Interviewer: The target is the DNA/RNA-binding protein Alba from Candidatus Micrarchaeota: MADEMNVANDETRTEEEGRKTNETNIVYIGKKPTMNYVLAVVTQFNNGMNEVSIKARGNSISKAVDVKEIVINKFLTDVKQKDISTASEELTNEDGSKSKVSSINITLMK

The starting nanobody, numbered sequentially, is: QVQLQESGGGLVQAGGSLRLSCAASGNISSNYAMGWYRQAPGKEREFVAGIYEVVTLYADSVKGRFTISRDNAKNTVYLQMNSLKPEDTAVYYCAAWTADGKDEYWGQGTQVTVSS

Here is the predicted structure of the unmutated complex.
């Protein structure tokens, strides 16, 4: 179980370690194994959510796609990809410098 | 390679119980996700229950009636099926995934038949 967020993501940049946000419909992909995030997504649908978003940045984007494919093809075949969007985001590094990073938001629905 | 071997299937009357076992052998780790799927005639294979570390999941159709558990010392996963209904009739498959989700393994399946 790992994840927290939604609107908090709009107010702060989240460098998640795979922790769940407090809004139960968003899963942020971090450093944990892929199957942790698969189970987090499946759990949200099983708890009654009709939509779940998978969000990732940079090197985690491939894992986000893996998570979506495993959820849809192996666990919840009645769930569909509603939307996929990408963006370029600016991050402020610890030394104050700026970096751009790609991000993805994959929205799944029943 | 990982090999999965199911057992415990059979014929049971509605309202009865069965316990399925899935023994895993080969190069398997306790951090693999494991689970049960089922396929009824003319239907697609559907998820039934899964376990990863201490987290368990169930399909809505079996919640409260089925319990998945795992004995890491024996590399075995169990599915206790209670209050069985005719619609639970299916071939039940054990599955396992590596923690990174890149490799999957399947057993040959065991038939469960629930008579009215």

Designer: All structures and outcomes here are computed predictions, not measurements.

Interviewer: Suppose L57V were present in CDR2. Would predicted binding be poorer?

Designer: No, far better. The starting design has no reliable pose, whereas Val57 settles against the target's helical Leu39, Val42 and Thr43. A compact hydrophobic side chain probably fits where leucine is too long. L57V gives us the running best.

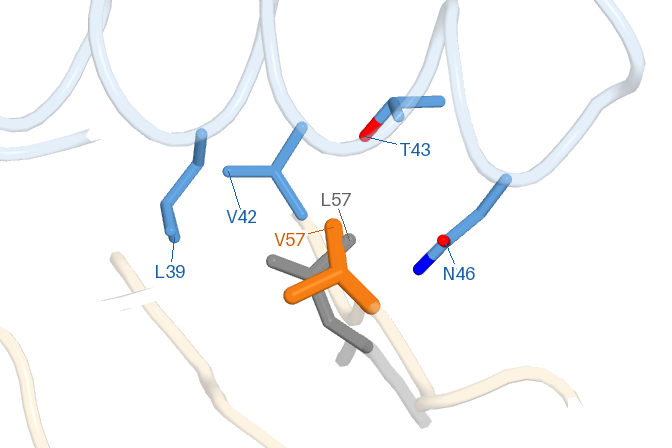
L57V beside target Leu39, Val42, Thr43 and Asn46, with the old side chain gray, the new orange and target residues blue. Dashes in these pictures mark polar contacts in a single prediction; the text goes by what most predictions agree on, which may be fewer bonds.

Interviewer: Would A33Q in CDR1, with Y52H in CDR2, be expected to raise or lower binding?

Designer: Lower it, by a lot. Ala33 touches the target's Met35, and Tyr52 covers Pro33, Met35, Asn36 and Leu39. The variant has no convincing pose. Added polarity may suit this greasy patch poorly, but this step cannot separate the edits.

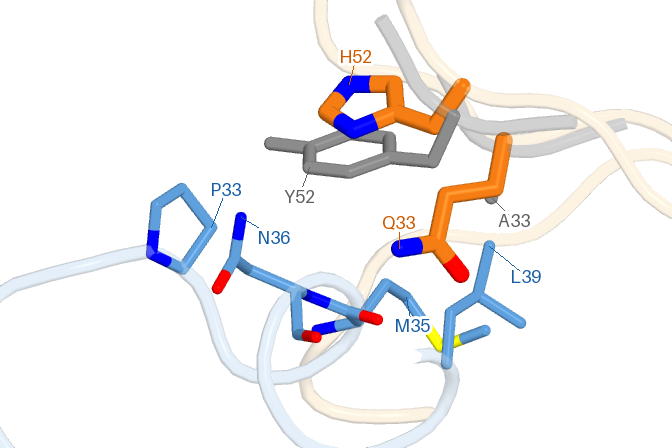
A33Q and Y52H laid onto the earlier pose, near target Pro33, Met35, Asn36 and Leu39.

Interviewer: What would you anticipate from A59G in CDR2 with D100T in CDR3?

Designer: A predicted decline. Either residue at 59 only grazes the target's Asn46, and Thr100 keeps Asp100's backbone hydrogen bond to Thr34. These contacts don't explain the loss.

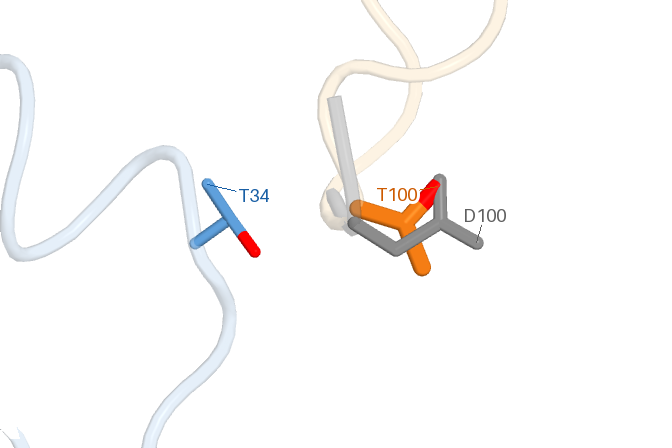
D100T beside target Thr34.

Interviewer: Does A33L, together with A99E in CDR3, impair modelled binding?

Designer: No, it improves it, and both carry forward. Leu33 reaches beyond the target's Met35 to Leu39 and Phe75, although the binder's Tyr52 leaves Met35. Like alanine, Glu99 rests on the target's Pro33 and bonds backbone to backbone with Thr34 and Met35. Fuller hydrophobic packing is a plausible cause, but neither edit is isolated.

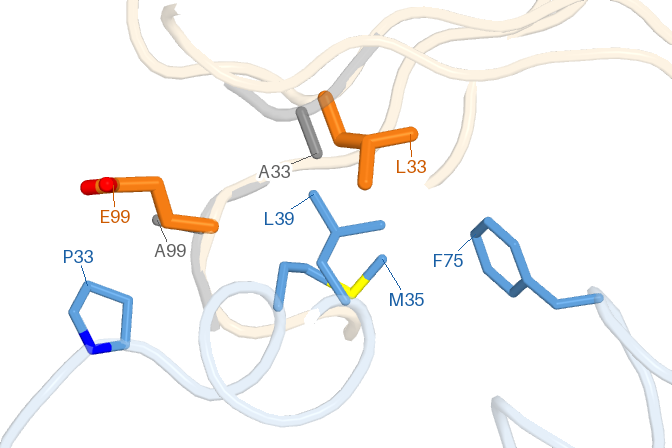
A33L and A99E with target Pro33, Met35, Leu39 and Phe75.

Interviewer: True or false: L33E would be predicted to outperform the running best.

Designer: False, it would fall far short. Glu33 still meets the target's Met35 and Phe75, but both it and the binder's Val55 lose Leu39. Burying a charge among nonpolar side chains is probably costly.

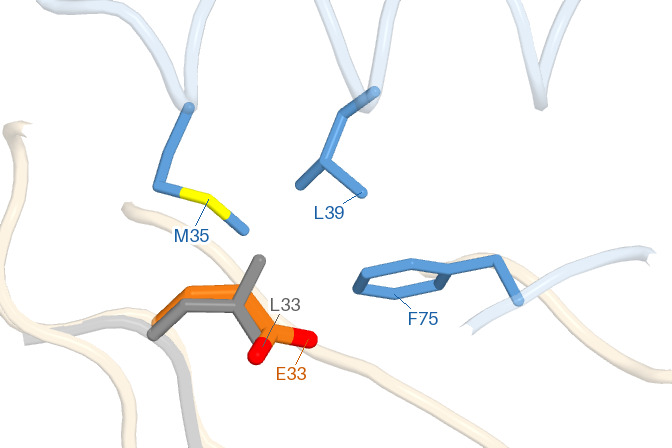
L33E with target Met35, Leu39 and Phe75.

Interviewer: Suppose CDR3 carried W97F. Would the model show a poorer binder?

Designer: No, a better one, so it stays. Trp97 lies against the target's Met35; Phe97 keeps that and adds Lys74. The smaller ring may sit more comfortably between methionine and lysine's hydrocarbon stem.

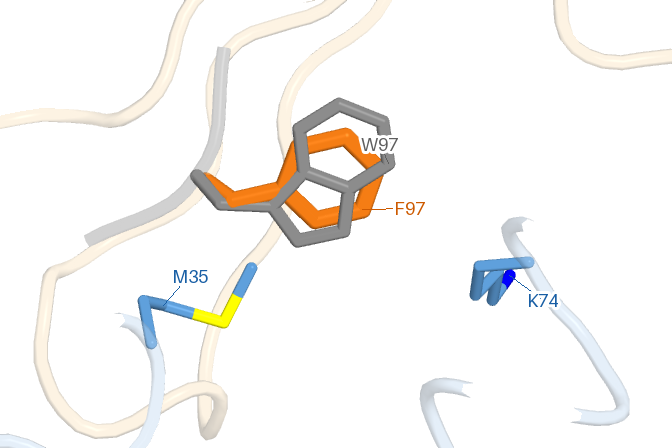
W97F with target Met35 and Lys74.

Interviewer: Relative to the running best, should E104Y in CDR3 raise or lower binding?

Designer: Lower it, most likely. Glu104 forms a salt bridge with the target's Lys74, while tyrosine merely leans on it. The binder's Phe97 gains Phe75, but that apparently doesn't repay the lost charge pairing.

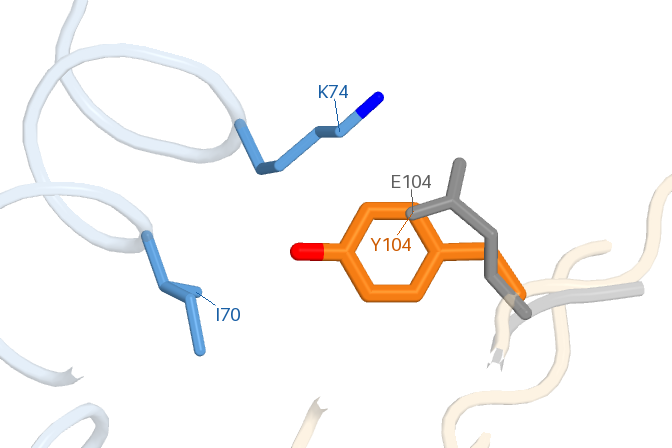
E104Y near target Ile70 and Lys74.

Interviewer: And what would you anticipate from E104W?

Designer: A steep predicted decline. Tryptophan also trades the salt bridge for packing on Lys74, and the binder's Asp100 loses its backbone hydrogen bond to Thr34. The bulkier ring may displace the loop.

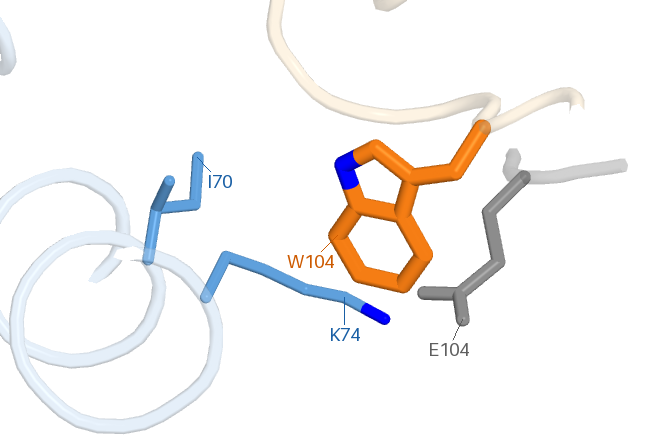
E104W near target Ile70 and Lys74.

Interviewer: Does V57I with E99L impair predicted binding?

Designer: Yes, severely. Val57 sits on the target's Leu39 and Val42, and Glu99 holds the stretch from Pro33 to Met35, but the variant finds no dependable pose. Isoleucine might crowd the helix, as leucine seemed to, though either edit could be responsible.

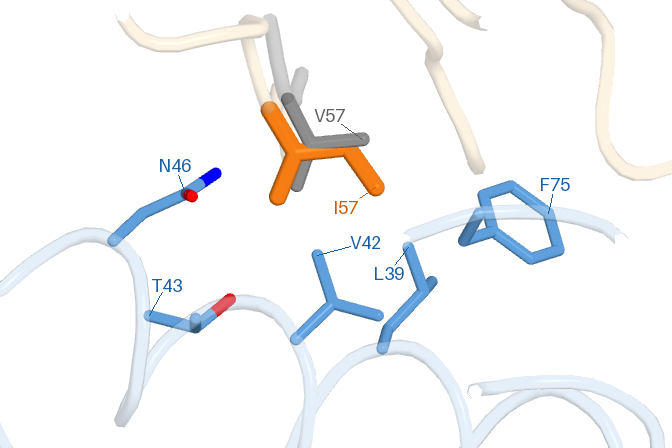
V57I near target Leu39, Val42, Thr43, Asn46 and Phe75.

Interviewer: True or false: T98F in CDR3 would beat the running best in the predictions.

Designer: False, it would do far worse. Both side chains only brush the target's Met35, so the contacts offer no explanation.

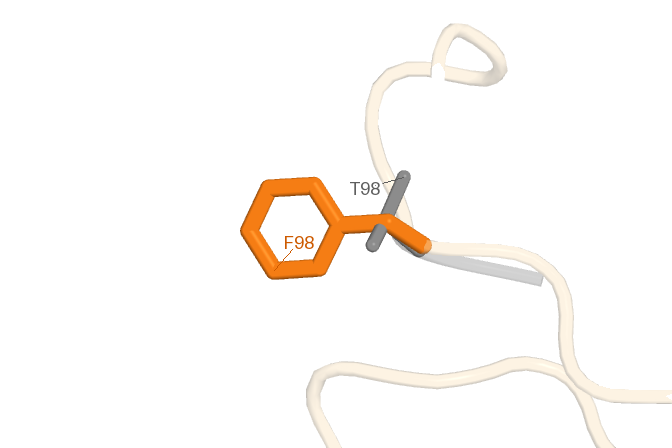
T98F, with no target residue close enough to draw.

Interviewer: Suppose Y52H were present alone. Would you expect a poorer binder?

Designer: No, about as good as before, and the running best stands. Tyr52 hydrogen-bonds to the target's Asn36 and contacts both it and Leu39; histidine retains only Leu39. That bond therefore seems dispensable. Suspicion for the earlier paired loss shifts toward A33Q, although the background has changed.

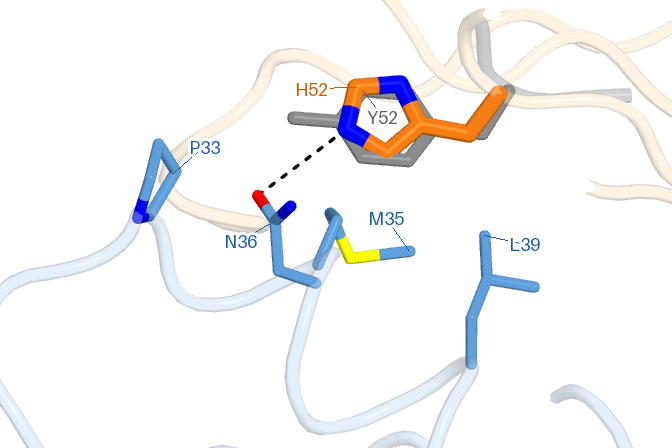
Y52H near target Pro33, Met35, Asn36 and Leu39.

Interviewer: Would Y52L be expected to raise or lower binding?

Designer: Raise it, most likely, and it carries forward. Leucine gives up the hydrogen bond but stays against the target's Asn36 and Leu39, while the binder's Phe97 gains Phe75. A smaller nonpolar side chain may let the surfaces close more snugly.

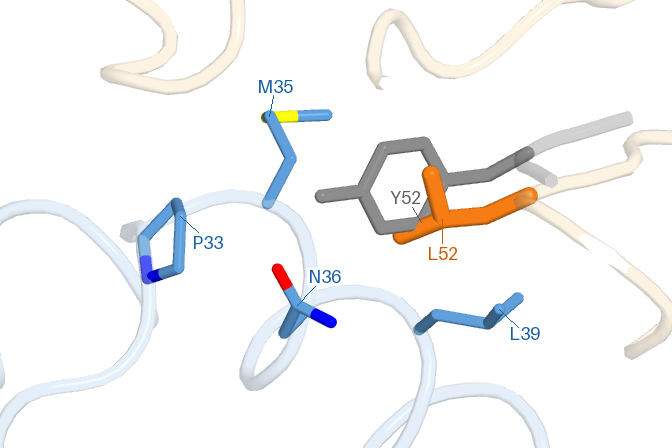
Y52L near target Pro33, Met35, Asn36 and Leu39.

Interviewer: If you tried L52I with E104W, what would you anticipate?

Designer: A large computed decline. Ile52 adds the target's Met35 to Asn36 and Leu39. However, Trp104 replaces the Lys74 salt bridge with packing, the binder's Phe97 loses Lys74, and Asp100 loses Thr34. E104W was very damaging alone, so this says little about isoleucine.

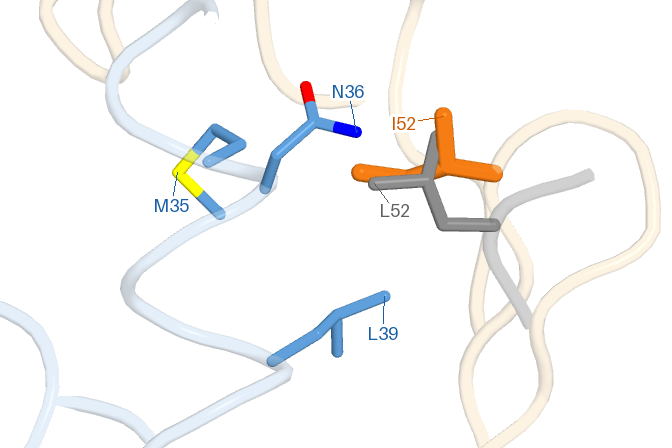
L52I with target Met35, Asn36 and Leu39.

Interviewer: Does V57A impair modelled binding?

Designer: No, it is left about intact, and Val57 stays. Valine nestles against the target's Leu39, Val42 and Thr43, whereas alanine only skims those and Asn46. Avoiding bulk here seems to matter more than filling the space.

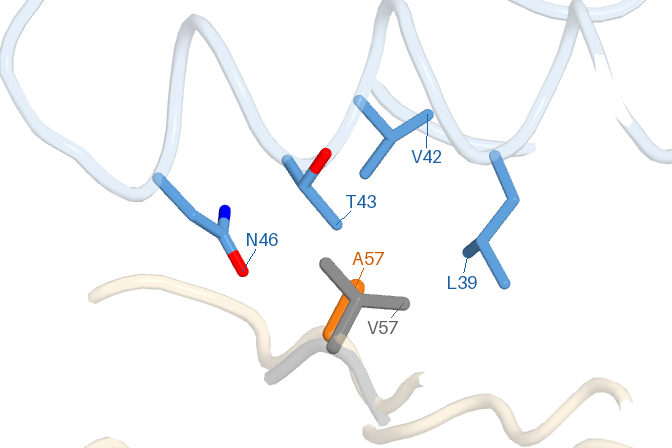
V57A near target Leu39, Val42, Thr43 and Asn46.

Interviewer: True or false: E99P would be expected to outperform the running best.

Designer: False, it would underperform. Proline keeps the contact with the target's Pro33 and the backbone bonds to Thr34 and Met35. Its rigid ring might strain the loop, but the contacts show no cause.

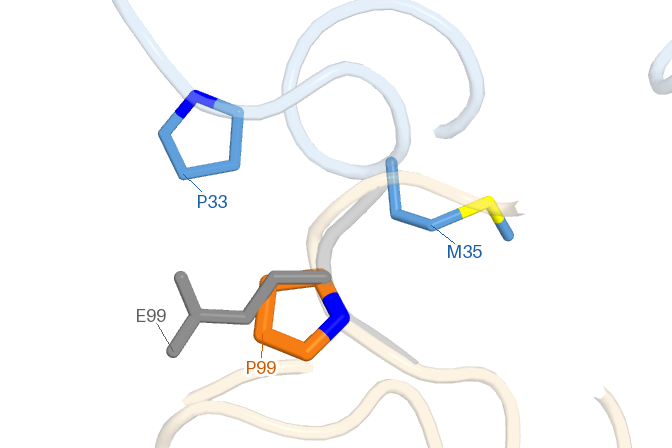
E99P beside target Pro33 and Met35.

Interviewer: Suppose T98F were present now, alongside Leu52. Would predicted binding be poorer?

Designer: Yes, far poorer again. Like threonine, phenylalanine scarcely reaches the target's Met35. The trouble may lie in the shape of CDR3 itself.

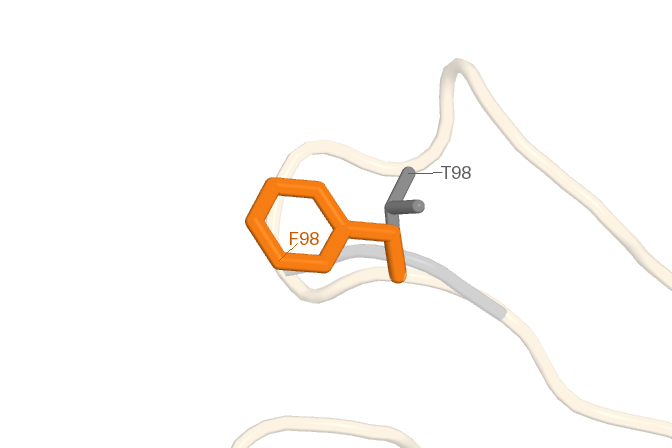
T98F in the Leu52 design, with no target residue close enough to draw.

Interviewer: Which design comes out best overall?

Designer: The one carrying A33L, Y52L, L57V, W97F and A99E, which has a confidently modelled interface and is predicted to bind far better than the start: QVQLQESGGGLVQAGGSLRLSCAASGNISSNYLMGWYRQAPGKEREFVAGILEVVTVYADSVKGRFTISRDNAKNTVYLQMNSLKPEDTAVYYCAAFTEDGKDEYWGQGTQVTVSS

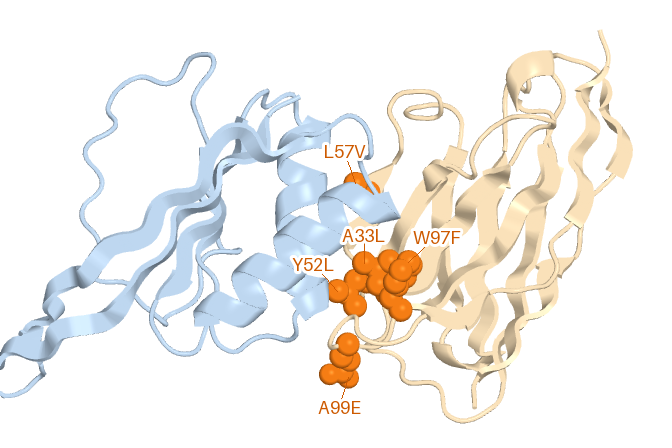
The final complex, with the target pale blue, the binder pale orange and side chains that differ from the start as orange spheres.

Interviewer: What does this target want from a binder?

Designer: The predictions favor moderately sized hydrophobic side chains against its helical Met35, Leu39 and Phe75, supplied by the binder's Leu33, Leu52 and Phe97, with Val55 and framework Phe47 alongside. Position 57 suits something small, valine or alanine.

Around that core, they favor Glu104 paired with the target's Lys74, and CDR3 backbone bonds from positions 99 and 100 to the target's Thr34 and Met35 stretch. The modelled rim also has the binder's Tyr37 bonding to the Lys74 backbone, Tyr58 and Lys63 bonding to Asn46, and Asp60 pairing with Lys110, though no step tests these.

They disfavor glutamate at binder position 33, leucine at 57, phenylalanine at 98, proline at 99, and aromatic rings in place of Glu104.